Interviewer: What chemical problem does this site pose?

Designer: The target, a YdgA family protein from Enterobacterales, offers greasy methionines and phenylalanines on helices beside a loop with exposed backbone. Our nanobody must suit both surfaces. Every structure and binding effect here is predicted, not measured.

Interviewer: The target reads: QKNLPMLLKGNPSLSIAPLSWKNSKGESTFTLDLALTDPSKAASPAQSPDQLIAQAVKKLDINLTIPEAMATEVTAKTALLQGYNEEDAQKLAQQQVQGLAAMGQMFKLTTQKDGVIASTFHYADNQVDLNGNKMSLQEFIGQFGLLGAPAEDGEPAQDAQPAPAPAQ

The starting binder reads: QVQLQESGGGLVQPGGSLRLSCAASGDTSGILFLGWYRQSPGKQRELVATITRGGIAKHVYSVKGRFTISRENAKNAWYLQMNSLKPEDTGVYYCHALGLGVYTSWGQGTQVTVSS

Backbone model:
Amino acid sequence: QKNLPMLLKGNPSLSIAPLSWKNSKGESTFTLDLALTDPSKAASPAQSPDQLIAQAVKKLDINLTIPEAMATEVTAKTALLQGYNEEDAQKLAQQQVQGLAAMGQMFKLTTQKDGVIASTFHYADNQVDLNGNKMSLQEFIGQFGLLGAPAEDGEPAQDAQPAPAPAQ
Amino acid sequence: QVQLQESGGGLVQPGGSLRLSCAASGDTSGILFLGWYRQSPGKQRELVATITRGGIAKHVYSVKGRFTISRENAKNAWYLQMNSLKPEDTGVYYCHALGLGVYTSWGQGTQVTVSS
């Protein structure tokens, strides 16, 4: 924003009260609570996106819930628009939502209870808490490759830390 | 749009090894996750292993220590190295990608059969 430096001097905040979407398959919700701070108080100018975030963001809280049935319905309608028939669109949608949920749960990006997929993200003081999984901002960005090139080719990866090679 | 094609399956005896390949075409720059899934006879498709754009991999417990997912950026390809194969690993294996601006469809998969 063109007025961002002036706004940051007041440590502004932005809250999205629960934004919800409701239909016969359930209710999805989204909340956001963002507090900013004046980055001009940093000891030096930011030299990377993660440093800029750490200097400008005091707090960021995000909460999201989505019923699996709603996610499946949206995905199935997208498949219909791409030319699948209704039966195939429904099967594809169920497989995609189940696969996304499994992948998200594996990395603790989401949780699931009673058919509702959820995620809670909290950032403050250079620390991310994602569904109870705590890490630094730099670890969060790097783990998922969010703000740079993908990881370089290298050794096969096993569960974030390779085990020592066993003796034969 | 990203298109993925699986290869490398086959028939192998228990204890044997196979290496599956997932070749991508199209713009892969937005892929945040790539996963290998399998569908055993009579069962739903299940996640087996995944790797993030940042290079962090996770494997489901039943294959941990036996399967290793990896990536080769130069060939726009991902792999699943499968060692110490068991009859329970029999199924059709698929790769599937997720990310910002990425939409993939499921391919035909590659058949893995572990039988004595």
């Amino acid at each position: 924003q063109k007025n961002l430096p002036m706004l940051l001097k007041g440590n502004p905040s932005l809250s999205i009260a629960p934004l919800s979407w409701k239909n016969s398959k359930g209710e999805s919700t989204f909340t956001l609570d963002l507090a900013l701070t004046d980055p001009s108080k940093a000891a030096s100018p930011a030299q990377s996106p993660d440093q800029l975030i750490a200097q400008a963001v005091k707090k960021l809280d995000i909460n999201l819930t989505i019923p699996e049935a709603m996610a499946t319905e949206v995905t199935a309608k997208t498949a219909l628009l791409q030319g699948y028939n209704e039966e195939d669109a429904q099967k594809l949608a169920q497989q995609q939502v189940q696969g996304l949920a499994a992948m998200g749960q594996m990395f603790k990006l989401t949780t699931q209870k009673d058919g509702v997929i959820a995620s809670t993200f909290h950032y403050a003081d250079n620390q991310v808490d994602l569904n109870g999984n705590k890490m630094s901002l730099q670890e969060f960005i790097g783990q998922f490759g969010l703000l740079g090139a993908p990881a370089e080719d290298g050794e096969p990866a096993q569960d974030a830390q390779p085990a020592p090679a066993p003796a034969q | 749009q990203v298109q993925l094609q699986e290869s490398g399956g086959g028939l192998v005896q228990p204890g044997g090894s196979l290496r599956l390949s997932c070749a991508a075409s199209g713009d892969t720059s937005g892929i945040l996750f790539l996963g290998w899934y399998r569908q055993s006879p009579g069962k739903q498709r299940e996640l087996v292993a995944t790797i993030t754009r940042g290079g962090i991999a996770k494997h489901v417990y039943s294959v941990k220590g036996r399967f290793t997912i990896s990536r080769e950026n130069a060939k726009n390809a991902w792999y699943l190295q499968m060692n110490s194969l068991k009859p329970e690993d029999t199924g059709v294996y698929y790769c599937h990608a997720l990310g910002l601006g990425v939409y993939t469809s499921w391919g035909q998969g590659t058949q893995v059969t572990v039988s004595s």

Numbering is sequential along each chain, not by antibody convention. Would Phe33His, Arg53Thr and Ile56Met likely compromise the binder's hold?

Designer: Yes, severely, the prediction says. Originally, binder Phe33 in CDR1 packs against target Met103, Phe107, Leu109 and Phe144. In CDR2, Arg53 hydrogen-bonds to the target's loop backbone at Gly145, Gly148 and Ala151, while Ile56 meets target Phe107 and Gln143. The mutant finds no reliable pose, so blame cannot be divided.

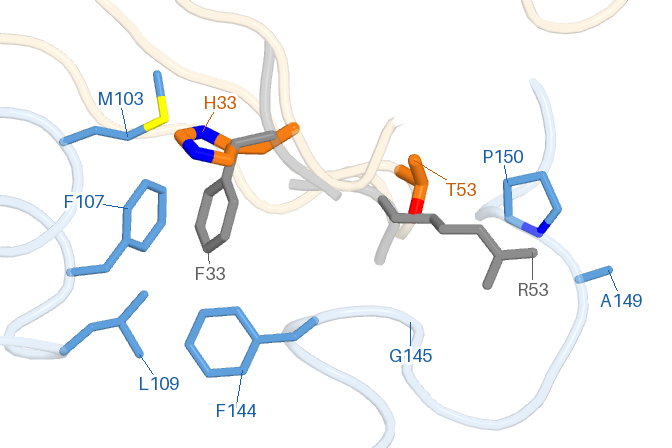
Arg53Thr and Phe33His overlaid on the earlier pose near target Phe107 and Gly145, with old side chains gray, new ones orange and target residues blue. Dashes in these pictures mark polar contacts in a single prediction; a bond that most other predictions lack is treated as absent in the text.

Interviewer: If Phe33Trp and Ala57Ser were the only differences, would binding remain the same?

Designer: No, it is predicted to decrease. Binder Trp33 keeps target Met103 and Phe107 but loses Leu109 and Phe144, and CDR2's Ser57 loses target Ala157. The binder shifts, breaking its framework Tyr37's hydrogen bond to target Gly99. Perhaps the larger ring fits poorly.

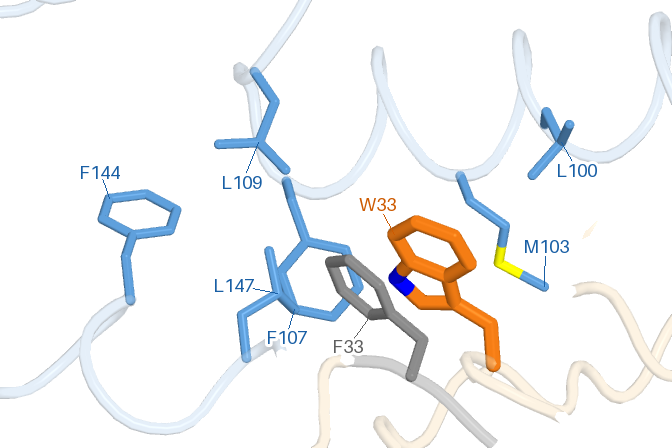
Phe33Trp among target Met103, Phe107, Leu109 and Phe144.

Interviewer: Would Phe33Val, Arg53Thr and Ala57Ser hurt how it sticks?

Designer: Yes, they're predicted to hurt badly, leaving no dependable pose. Valine and threonine may be too short to replace the ring's packing and arginine's reach.

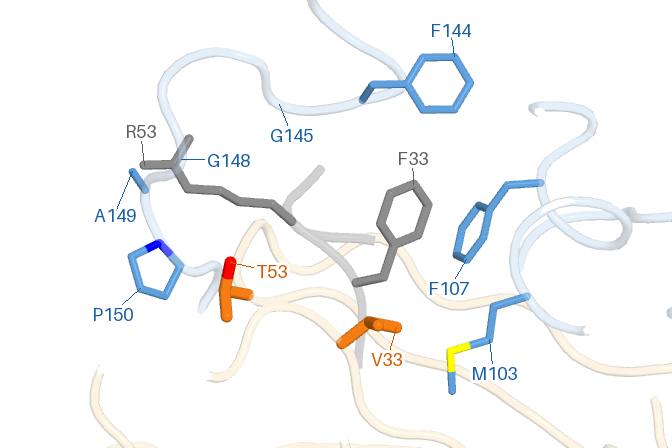
Arg53Thr and Phe33Val near target Met103, Phe144 and Gly148.

Interviewer: What is the expected effect of Arg53Lys with Tyr103Arg?

Designer: Essentially none is expected. In a different pose, binder Lys53 has no lasting contact, while Arg103 in CDR3 makes a backbone hydrogen bond to target Gln96, which the tyrosine only brushed. So arginine's loop bonds aren't indispensable in every pose. We keep the starting design.

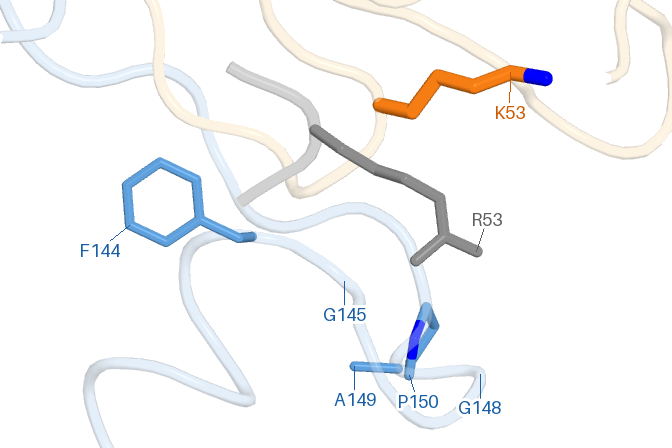
Arg53Lys beside target Gly145, Gly148 and Pro150.

Interviewer: Would Gly30Ser and Ile56Val strengthen the grip?

Designer: Yes, the modelled grip strengthens, and this mutant becomes the working design. Binder position 30 in CDR1 stays off the target, and Val56 meets target Phe107 and Gln143 as isoleucine did. The contacts don't explain the gain.

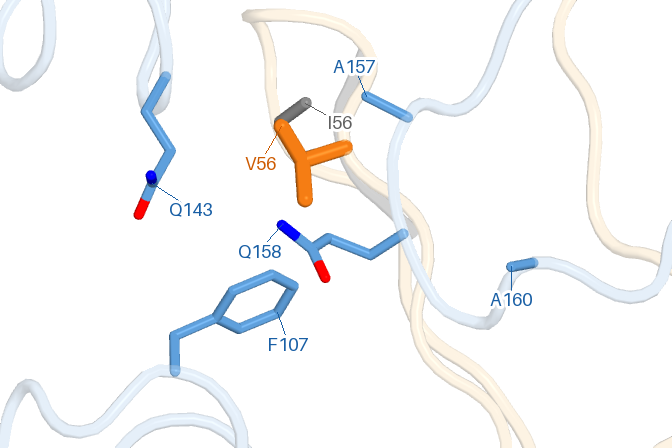
Ile56Val beside target Phe107 and Gln143.

Interviewer: Would Thr52Ser, Tyr103Arg and Thr104Gln likely compromise the hold?

Designer: Unlikely; the predicted hold stays about the same, so we don't adopt them. In CDR2, Ser52 keeps threonine's hydrogen bond to the target's Gln143 backbone but loses Phe144. In CDR3, Arg103 makes no steady contact, Gln104 bonds to target Gln96 while giving up Leu100, and Val102 picks up that leucine. These trades may cancel.

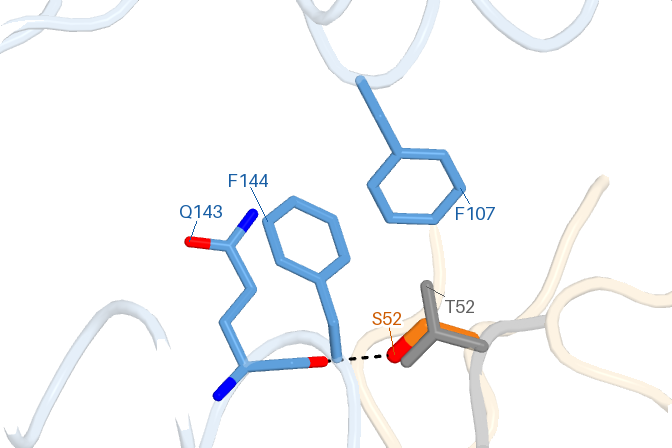
Thr52Ser near target Phe107, Gln143 and Phe144.

Interviewer: With Phe33Tyr and Gly54Arg, would binding remain the same?

Designer: No, predicted binding falls sharply, with no credible pose. Tyrosine brings a hydroxyl to a greasy patch, and arginine adds bulk where CDR2's Gly54 skims target Gly142 through Gly145. Either could be responsible.

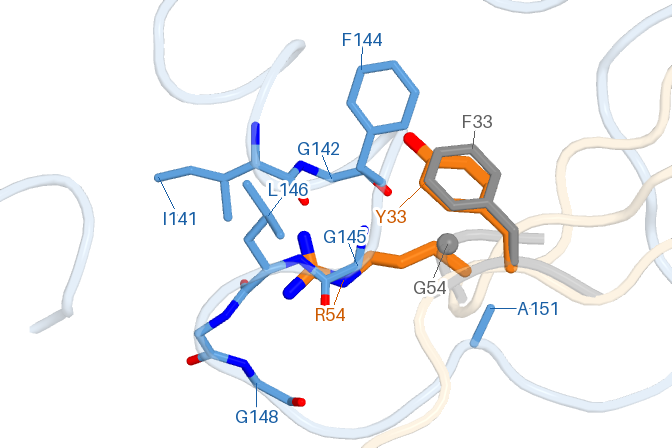
Gly54Arg and Phe33Tyr overlaid on the earlier pose near target Gly142, Phe144 and Gly145.

Interviewer: Would Arg53Tyr, Lys58Arg and Leu98Met hurt?

Designer: Yes, they're predicted to hurt greatly. CDR2's Arg58 keeps lysine's packing on target Met106 and Phe107 and adds a backbone bond to Met106. CDR3's Met98 reaches target Met103 as well as Leu100. But binder Tyr53 leaves the loop, the pose moves, and framework Asn73 loses its bonds to target Asp153. Those losses apparently outweigh the gains.

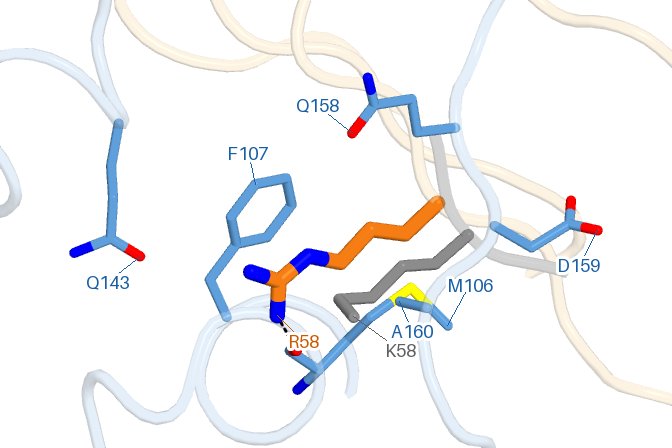
Lys58Arg beside target Met106 and Phe107.

Interviewer: What should we expect from Phe33Gln, His96Tyr and Tyr103Glu?

Designer: Greatly diminished binding is expected, and no pose is trustworthy. Glutamine is a polar substitute for a ring among hydrophobic neighbours. CDR3's His96 rested on target Leu100, where tyrosine might crowd, while binder Tyr103 had no steady contact to lose.

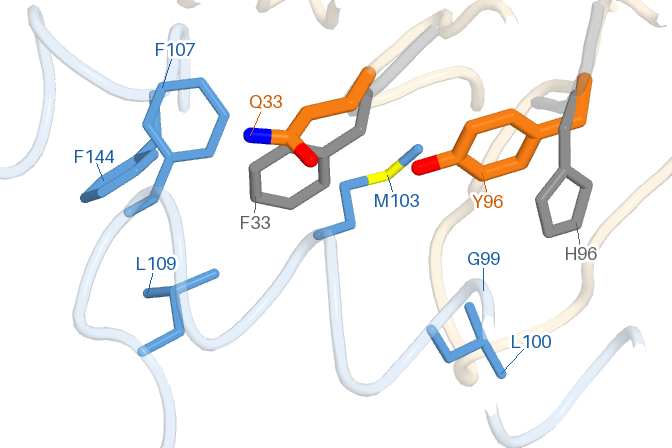
Phe33Gln and His96Tyr overlaid on the earlier pose near target Leu100, Met103 and Phe107.

Interviewer: Would Gly35Asn and Ala57Met strengthen the grip?

Designer: No, the computed grip weakens. CDR1's Asn35 only grazes target Met103, as glycine did, and binder position 57 swaps target Pro156 for Gln158. The binder shifts, with its Phe33 losing target Leu109 and Phe144 and its Tyr37 losing the Gly99 bond. Added bulk may unseat it.

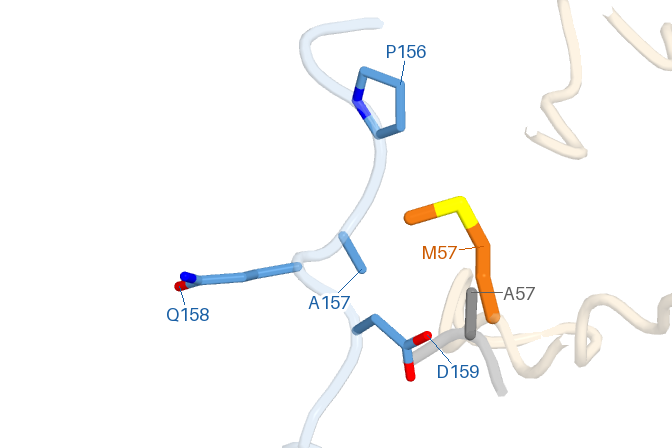
Ala57Met near target Pro156 and Gln158.

Interviewer: Would Gly54Thr and Ala57Leu likely compromise the hold?

Designer: Yes, the predicted hold is much weaker. Binder Thr54 now presses on target Gly145, but Leu57 loses target Pro156. As the pose slides, binder Thr52 loses its target Gln143 bond and Phe144 contact, and binder Val56 leaves Gln143. This turn may have little room for larger side chains.

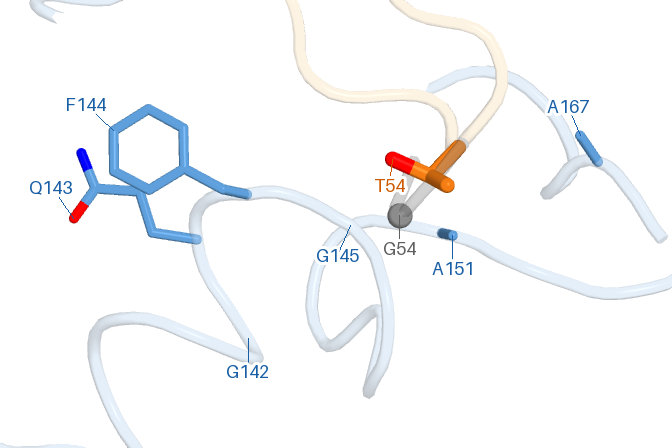
Gly54Thr beside target Gln143, Phe144 and Gly145.

Interviewer: With Leu34Asn and Thr104Ser, would binding remain the same?

Designer: Yes, roughly, in the model, and the working design stands. CDR1's Leu34 had little contact to lose, and binder Ser104 still bonds to target Gln96, through its backbone, though it leaves Leu100. A shift also parts framework Lys64 from target Asp159, apparently at little cost.

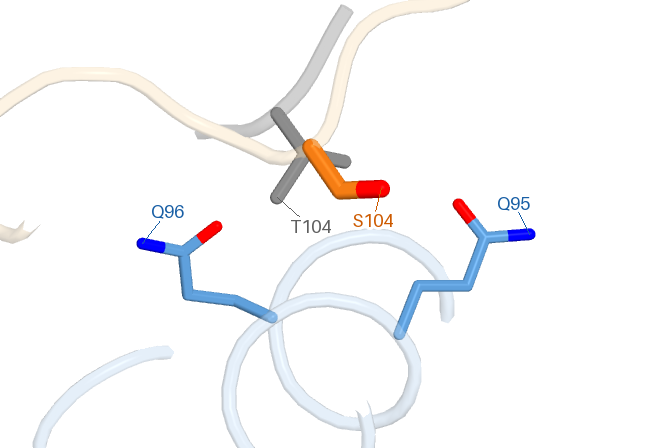
Thr104Ser near target Gln95 and Gln96, with the old binder overlaid on the new pose.

Interviewer: Would Phe33Asp and Arg53Tyr hurt?

Designer: Yes, severely, by prediction; no convincing pose emerges. Burying aspartate's charge among the target's greasy side chains would be costly, and tyrosine lacks arginine's several hydrogen-bond donors.

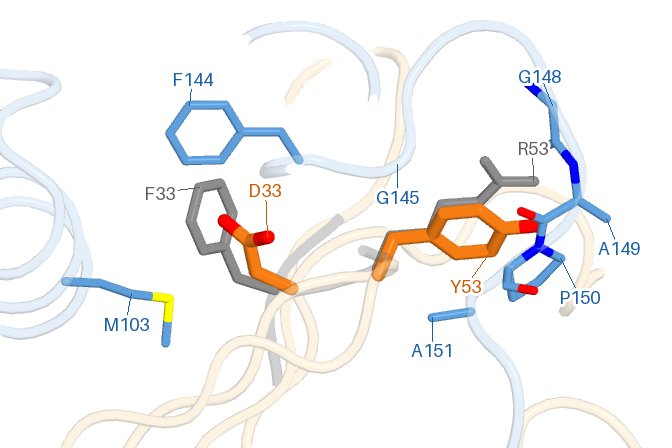
Arg53Tyr and Phe33Asp overlaid on the earlier pose near target Met103, Phe144 and Gly148.

Interviewer: What is the expected effect of Ser29Ala, Thr52Ser and Thr104Gln?

Designer: They are expected to enhance binding, and this becomes the working design. CDR1's Ala29 just brushes target Pro150. Binder Ser52 retains target Phe107, Phe144 and the Gln143 bond, while Gln104 bonds to the target's Gln96 backbone and packs against both Gln96 and Leu100. Binder contacts from Lys64 to target Asp159 and from Asn73 to Asp153 are lost or reduced. The latter two changes made no net difference alongside Tyr103Arg, so the credit stays with the combination.

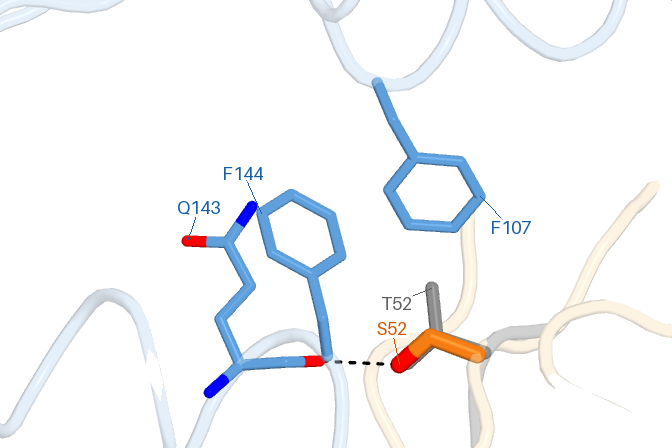
Thr52Ser beside target Phe107, Gln143 and Phe144.

Interviewer: Would Thr50Asp, His59Ser and Leu98Val strengthen the grip?

Designer: No, the predicted grip weakens drastically, without a reliable pose. CDR2's Thr50 lay against target Met103, Met106 and Phe107, a plausibly hostile place for charge. Binder His59 hardly met the target, but shortening Leu98 could also forfeit target Leu100.

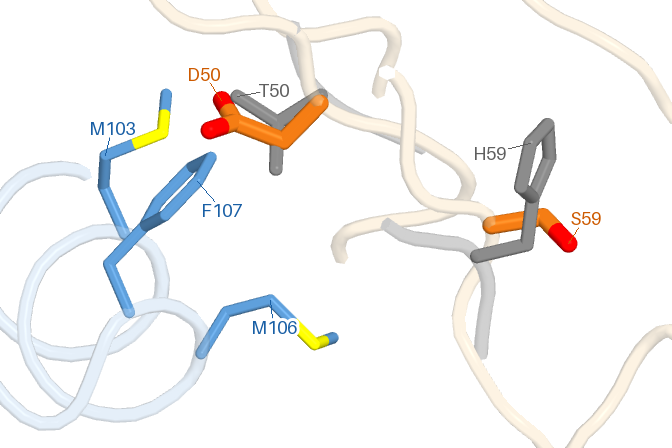
Thr50Asp and His59Ser overlaid on the earlier pose near target Met103, Met106 and Phe107.

Interviewer: Would Leu32Val and Phe33Trp likely compromise the hold?

Designer: Yes, the predicted loss is large. Binder Trp33 keeps target Met103, Phe107 and Leu109 but misses Phe144, which CDR1's Leu32 had brushed and Val32 doesn't hold. Both tryptophan mutants lose Phe144, suggesting that shape matters beyond greasiness.

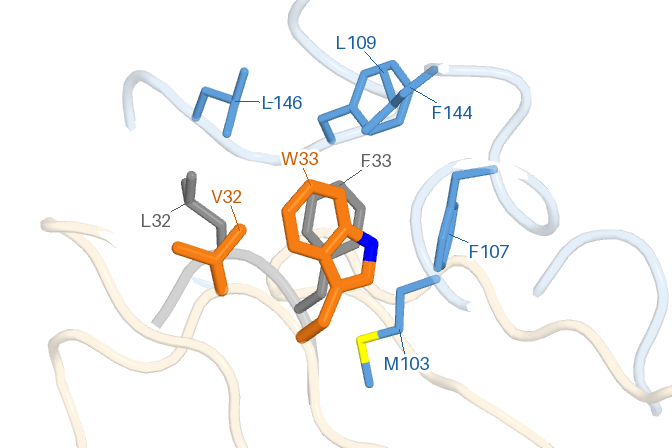
Phe33Trp and Leu32Val near target Phe107, Leu109 and Phe144.

Interviewer: Which design comes out best overall?

Designer: The one carrying Ser29Ala, Gly30Ser, Thr52Ser, Ile56Val and Thr104Gln. It is predicted to bind far better than the start, with moderate confidence in its interface.

Its sequence is: QVQLQESGGGLVQPGGSLRLSCAASGDTASILFLGWYRQSPGKQRELVATISRGGVAKHVYSVKGRFTISRENAKNAWYLQMNSLKPEDTGVYYCHALGLGVYQSWGQGTQVTVSS

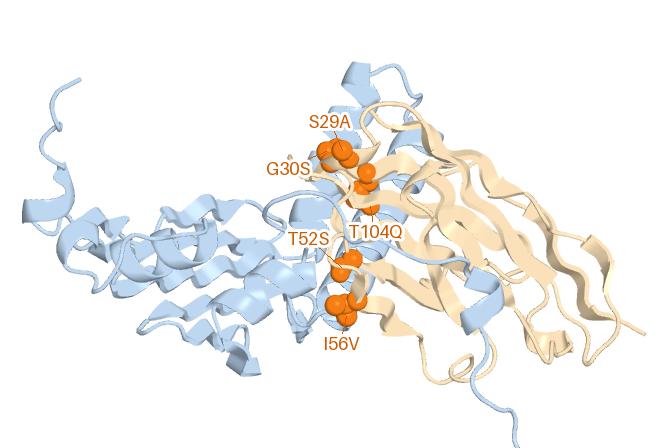
The final complex, with the target pale blue, the binder pale orange and the side chains that differ from the start as orange spheres.

Interviewer: What does this target want from a binder?

Designer: The predictions favor a close-fitting cover for target Met103, Met106, Phe107, Leu109 and Phe144. In the binder, that means phenylalanine at 33 and compact, uncharged residues at 50, 52 and 56, flanked by Leu47 and Lys58, with Leu98 on target Leu100.

Around that core they favor hydrogen bonds to the target's backbone: binder Tyr37 to Gly99, Ser52 to Gln143, Gln104 to Gln96, and Arg53 and Asn73 to the loop. They argue against charge at 33 or 50 and added bulk at 54 or 57. Every mutant replacing Phe33 fares worse, whether the substitute is larger, smaller or polar. Since the changes always come in groups, these preferences remain inferences.